# Reading a minibinder's interface with a PhnB-like protein

The surface we looked at was a stretch of β-sheet with exposed aromatic side chains, bordered by proline-containing loops and a positively charged patch. It belonged to our target, a PhnB-like domain-containing protein from Pseudomonadota, and a 68-residue minibinder covered it with two helices. All the structures and binding effects here came from computation, and none from measurement.

Target sequence: MKIRQHLWFRRDMESAIELYTSLIPGSSIGWISNIPADNPNGPAGCVKVAGITLCNHSYMAFEAGPLAPFDHDSSITVLCETQAEIESLYDTLKEGASTEQGGILQDRWGLRWKILPRQLGDRVPAPAKTEHVGEDQLHKAKFDIAGLEATAKG

Starting binder: GPIYAVYTFEVDGETRSVRVRVDSRDRDVFLARLAAALRELYRQSGDYRLVLRFLAQAVDAHEDYLEQ

Folding the sequences together gives this model.
Amino acid sequence: MKIRQHLWFRRDMESAIELYTSLIPGSSIGWISNIPADNPNGPAGCVKVAGITLCNHSYMAFEAGPLAPFDHDSSITVLCETQAEIESLYDTLKEGASTEQGGILQDRWGLRWKILPRQLGDRVPAPAKTEHVGEDQLHKAKFDIAGLEATAKG
Amino acid sequence: GPIYAVYTFEVDGETRSVRVRVDSRDRDVFLARLAAALRELYRQSGDYRLVLRFLAQAVDAHEDYLEQ
């Protein structure tokens, strides 16, 4: 059994997937093709499709202009092992992005990311620690692992 | 026999379909077939959302064929 998710872009898909695959281990672009069909948004070749891998998972990416389907509620969650991973991913993706609390950003291509320390992802059944540490971190745009660990000890 | 991706839709209360062969190992051949099918779907439906749905369905089906 294989799952393949779809990512939709309005423009500049190739720049986006080049960045994502350079940032995320286990990632690559398998192929990119133009669709040689006229469409309401432009000439033949303006619709593009790509097969990619992100973090060892299959995705298919579509660039289909302003009428591309858009899902405001979907996001990709990345559970980072180190502060360096958080800094690399968040600081690179935030260029041209809009940011929210809790490590959430919408990048300049419209894709939503949630960049979390693995410690938060693994702590679903430990609400007491999440209550104390998570509240302080929930107001921050970017997570700080050292701050989480220091508060948990206290 | 041939393998198709088929998309069924309604126009003025009538059920219609478009299809594209997905059994080519040459992606350029498949994409040329898909382009023709997408134009026909738009000609019949006038609905770009249906065109994008079939695009995604057909490309996914072709990728599944290539992985066999």

Each step made one or two replacements in the running best, initially this starting binder.

## The loop beside the first helix

We began with A32K+R39D. Binder Ala32 grazed target Pro36, and binder Arg39 grazed target Ala37. The pair probably made no difference to predicted binding. Lys32 still only brushed the proline and Asp39 had no lasting partner, suggesting that little depended on either position.

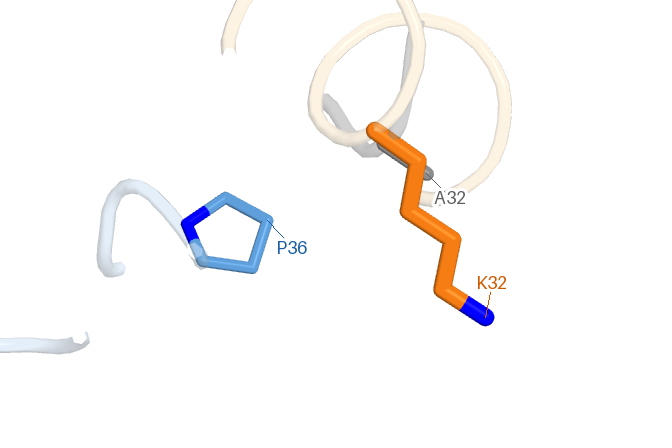
A32K beside target Pro36, with the old side chain gray, the new one orange and the target's residues blue. These views use one predicted model apiece and draw its polar contacts as dashes; the text counts only contacts that most of the models share.

## The sheet and its basic edge

D60V replaced binder Asp60, which formed a salt bridge with target Arg4 and a hydrogen bond with target His6. Afterward, the binder showed a loss in predicted affinity. Valine merely skimmed those residues and target Met60, and the missing polar bonds were the likely cost.

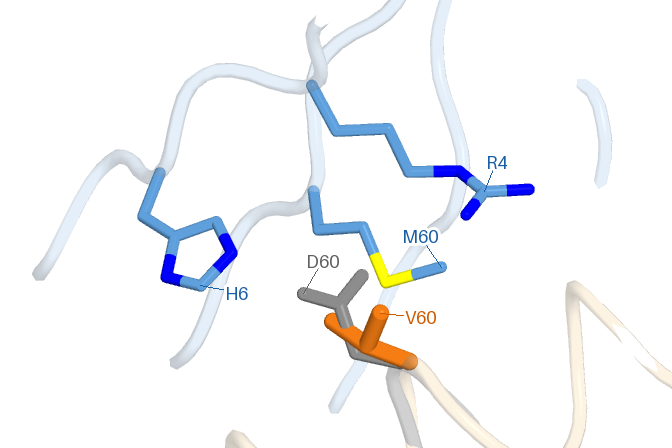
D60V with target Arg4, His6 and Met60.

Next came E63L. Binder Glu63 lay against target Arg4, Trp31 and Met60, hydrogen-bonding to the tryptophan. This binder was computed to underperform the running best by a wide margin. Leucine still touched Arg4 and Trp31, but could not accept a hydrogen bond, so the site seemed to prefer a polar tip.

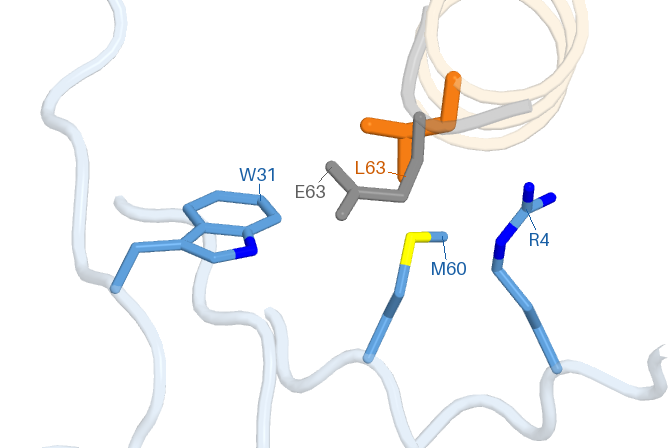
E63L with target Arg4, Trp31 and Met60.

E63I exchanged the same glutamate for a β-branched side chain. It probably impaired binding, according to the prediction. Isoleucine kept all three target neighbors, so packing alone apparently could not stand in for the polar group.

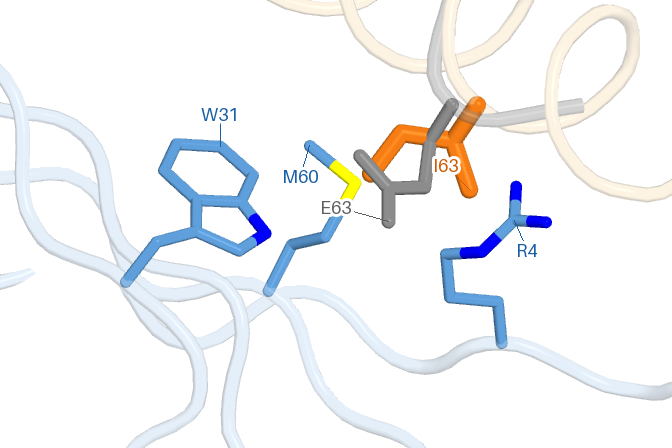
E63I among target Arg4, Trp31 and Met60.

V59I enlarged binder Val59, which rested on target Trp31, Val49 and Met60. Modelled affinity stayed level with the running best. Isoleucine traded Trp31 for target Phe62, perhaps an even exchange. Binder Glu63 also lost its hydrogen bond, a warning that this bond alone might not explain the results at position 63.

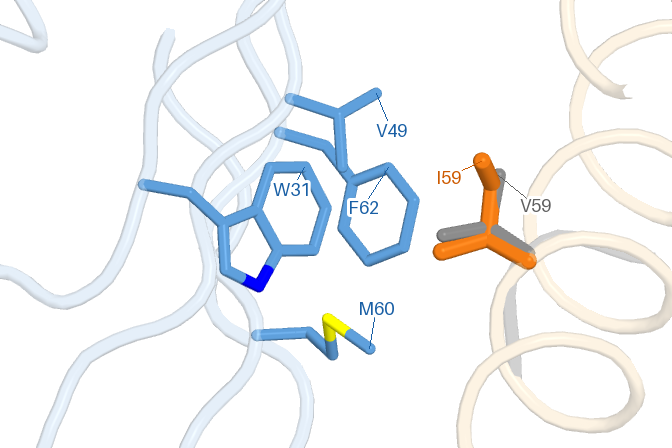
V59I with target Trp31, Val49, Met60 and Phe62.

D60S+D64Y replaced two binder aspartates, both salt-bridged to target Arg4. The resulting binder was predicted to underperform the running best. Ser60 kept the hydrogen bond to target His6, while Tyr64 found no stable contact. Losing the charge pairing was a plausible cause, though neither replacement could be singled out.

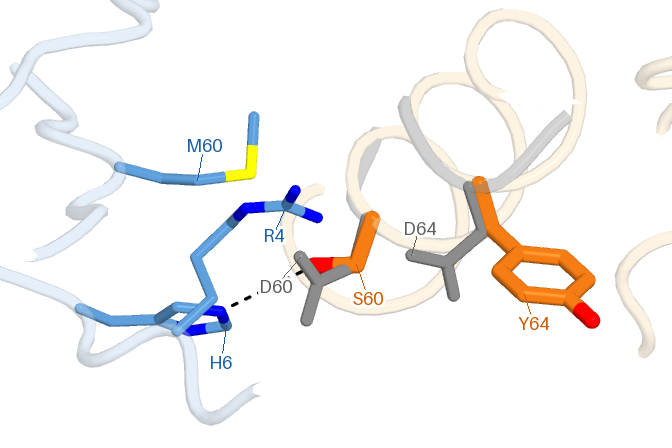
D60S+D64Y near target Arg4, His6 and Met60.

V59A+D60R shortened the binder valine on the sheet's hydrophobic patch and reversed the charge facing target Arg4 and His6. Together they probably impaired binding, and the computed loss was large. Ala59 touched target Met60 and Phe62, while Arg60 lay against target Arg4. Repulsion between the arginines seemed likely, although this step could not separate it from the change in packing.

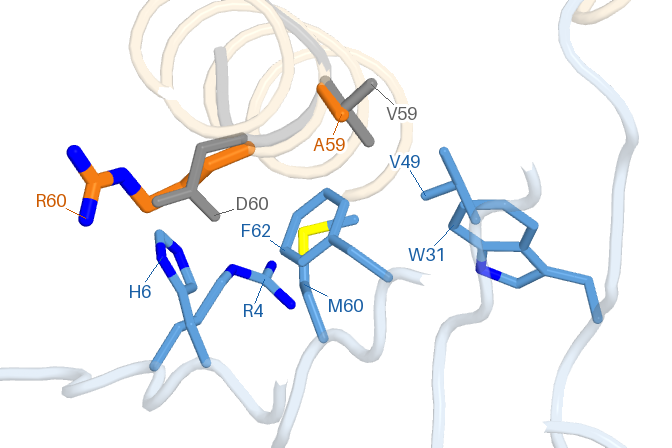
V59A+D60R with target Arg4, His6, Trp31, Val49, Met60 and Phe62.

## Around the target's tryptophans

R27H changed binder Arg27, which leaned on target Trp31 from the first helix. The binder then showed parity with the running best in predicted affinity. Histidine packed against target Ser33 and hydrogen-bonded to it, apparently swapping one modest contact for another.

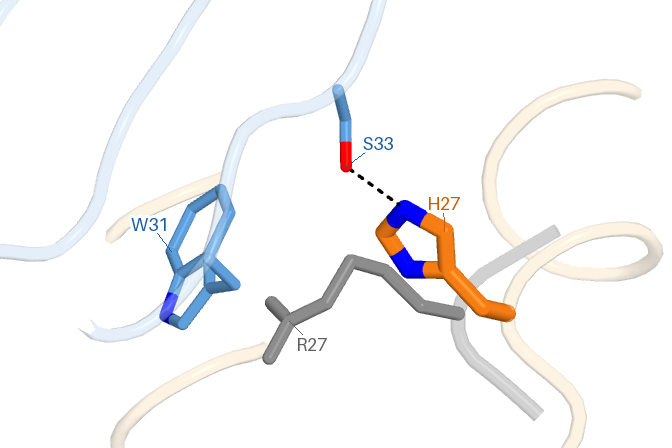
R27H beside target Trp31 and Ser33.

A56I replaced binder Ala56, which sat against target Trp8 and Phe62. This binder fell far behind the running best in computed binding. Isoleucine kept both neighbors and also reached target His6, so no lost contact explained it. More likely, the helix lay too close to the sheet to accommodate the bulk.

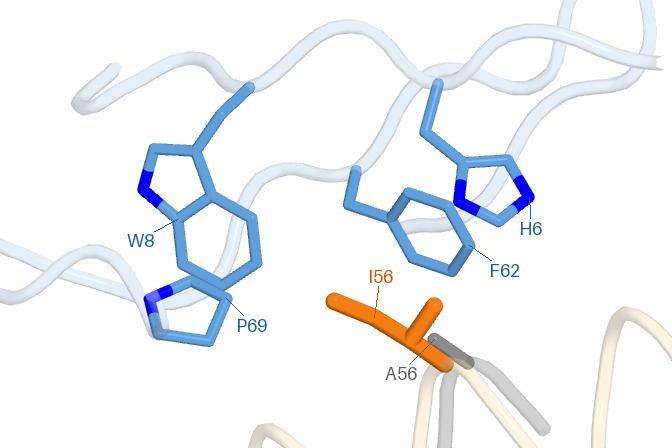
A56I with target His6, Trp8, Phe62 and Pro69.

A32G+E63L altered the binder alanine near target Pro36 and the glutamate bonded to target Trp31. The pair was predicted to impair binding. Gly32 made no persistent contact, and Leu63 packed against target Arg4, Trp31 and Met60 without the hydrogen bond. The loss was milder than with E63L alone, for reasons the contacts left unclear.

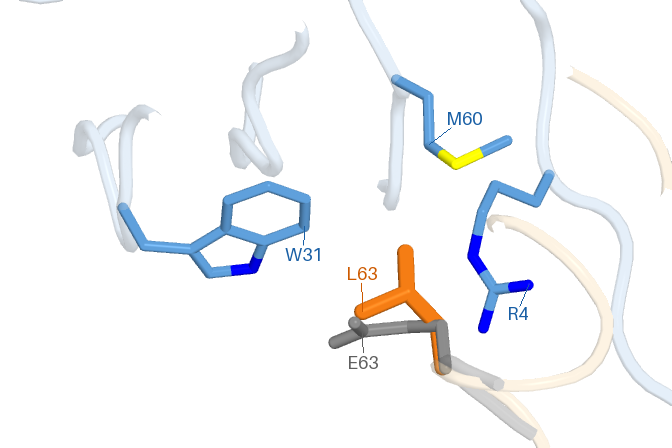
E63L, from A32G+E63L, with target Arg4, Trp31 and Met60.

A35E+E63L combined that leucine with a replacement of binder Ala35, which nestled against target Pro36 and Ala37. Modelled affinity dropped steeply. Glu35 kept only Pro36, and contacts shifted elsewhere: binder Arg39 gained a salt bridge to target Asp38, while binder Tyr42 left target Pro40. Since E63L alone had fared similarly, Glu35's contribution remained uncertain.

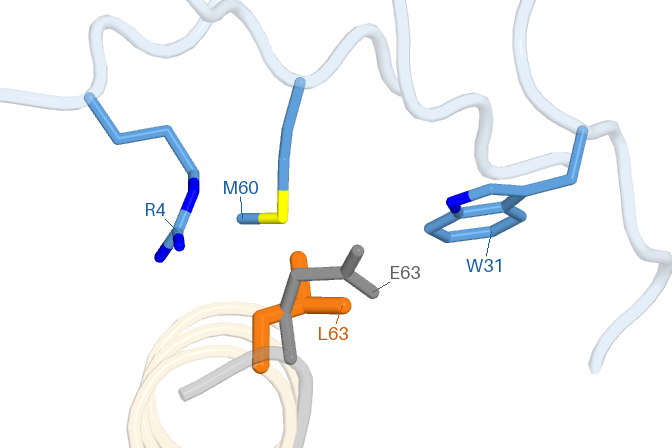
E63L, from A35E+E63L, with target Arg4, Trp31 and Met60.

## The end of the second helix

E63Q+D64R removed two binder acids beside target Arg4: Glu63, bonded to target Trp31, and the salt-bridging Asp64. This binder outperformed the starting design in predicted binding and became the running best. Gln63 kept the hydrogen bond and the packing against target Trp31 and Met60, while Arg64 hardly reached Arg4. Binder Asp60 also gained contact with Met60. An amide apparently met the polar need at position 63, but the gain could be credited only to the pair.

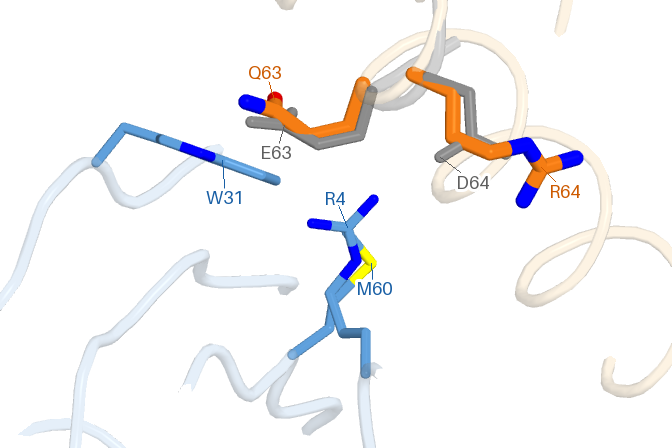
E63Q+D64R with target Arg4, Trp31 and Met60.

On that background, E67L replaced binder Glu67, which formed salt bridges with target Lys2 and Arg4. It probably impaired binding, and severely so in the prediction. Leucine only grazed those residues, and binder Asp60 lost its hold on target His6 and Met60. The glutamate may have anchored this whole end of the helix.

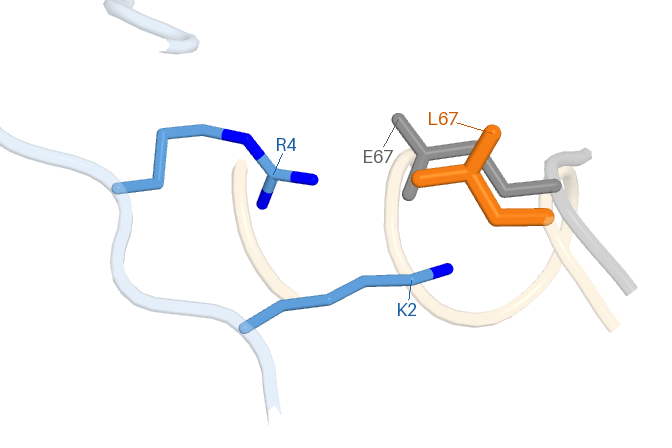
E67L facing target Lys2 and Arg4.

## The flanking loops and neighboring strands

L52N placed an amide where binder Leu52 touched target Trp8 and Ala64. The binder showed a gain in predicted affinity, and the replacement was carried forward. Asn52 stayed against Trp8 and hydrogen-bonded to target Asn41. The first helix gained contacts with target Ile35, Asp38 and Pro40, though some other contacts disappeared. A polar partner for Asn41 may have helped seat that loop against the binder.

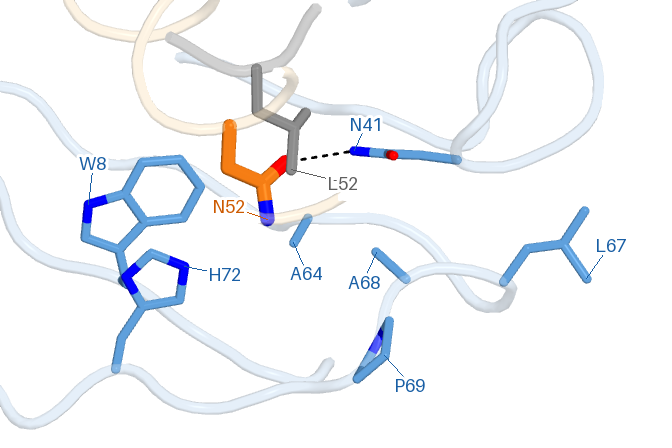
L52N with nearby target residues, including Trp8, Asn41 and Ala64.

R49P replaced binder Arg49, which had only a glancing contact with target Asp71. This binder matched the running best in computed binding and was not kept. Proline made no steady contact with the target, and was perhaps tolerated because it sat early in the helix.

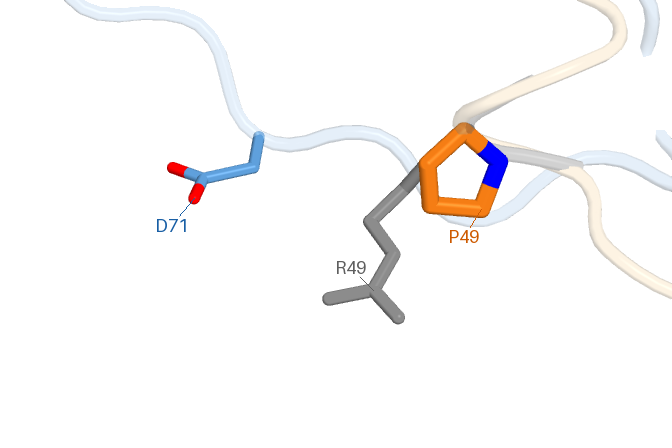
R49P near target Asp71.

D28Q+V59A changed binder Asp28, loosely touching target Ser33 and Pro36, and binder Val59, now against target Val49, Met60 and Phe62. The pair probably left predicted binding unchanged. Gln28 brushed Pro36, and Ala59 kept only Phe62. That tolerance pointed to D60R as the main trouble in V59A+D60R, although the background had since changed.

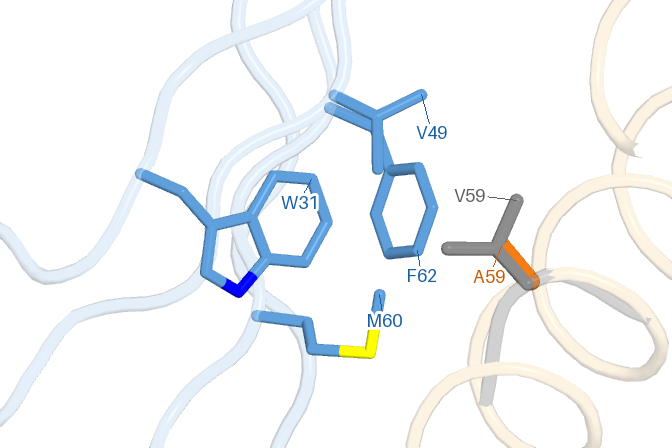
V59A with target Trp31, Val49, Met60 and Phe62.

D28Q then appeared alone, replacing the same binder aspartate near target Ser33 and Pro36. Expected affinity was on a par with the running best, which stayed in place. Gln28 hydrogen-bonded to Ser33 without evident benefit, so it was unlikely to have masked a large cost of V59A.

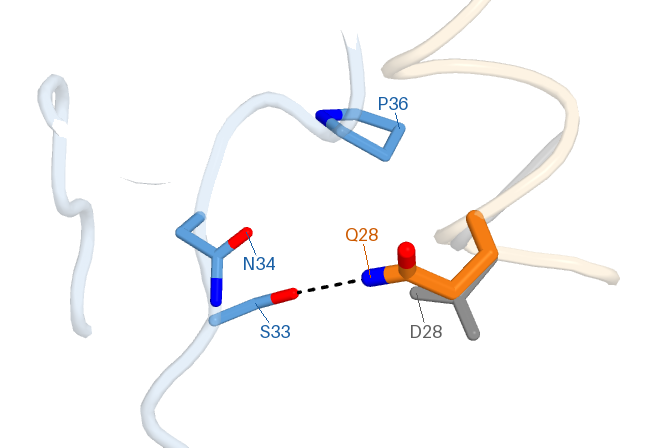
D28Q beside target Ser33, Asn34 and Pro36.

## The interface as a whole

The best design overall carried L52N+E63Q+D64R. It was predicted to bind far better than the start, with a confidently modelled interface.

Final binder: GPIYAVYTFEVDGETRSVRVRVDSRDRDVFLARLAAALRELYRQSGDYRLVNRFLAQAVDAHQRYLEQ

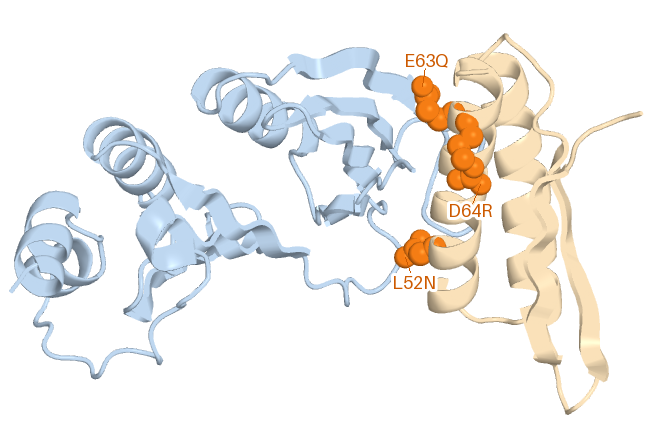
The final complex, with the target pale blue, the binder pale orange and the side chains of L52N+E63Q+D64R as orange spheres.

So what did this target want? The predictions favored acids at binder positions 60 and 67, facing target Arg4, with His6 and Lys2 as their respective additional partners. They favored a small residue at 56, against target Trp8 and Phe62, and asparagine over leucine at 52, beside target Asn41. At 63 they favored a polar side chain able to bond to target Trp31, with glutamine doing best in the company of arginine at 64.

Binder position 59 accepted nonpolar side chains from alanine to isoleucine, and the replacements at 27, 28, 32, 39 and 49 seemed to matter little. The changes to avoid, by these predictions, were adding bulk at 56, putting leucine or isoleucine at 63, and giving up the negative charge at 60 or 67.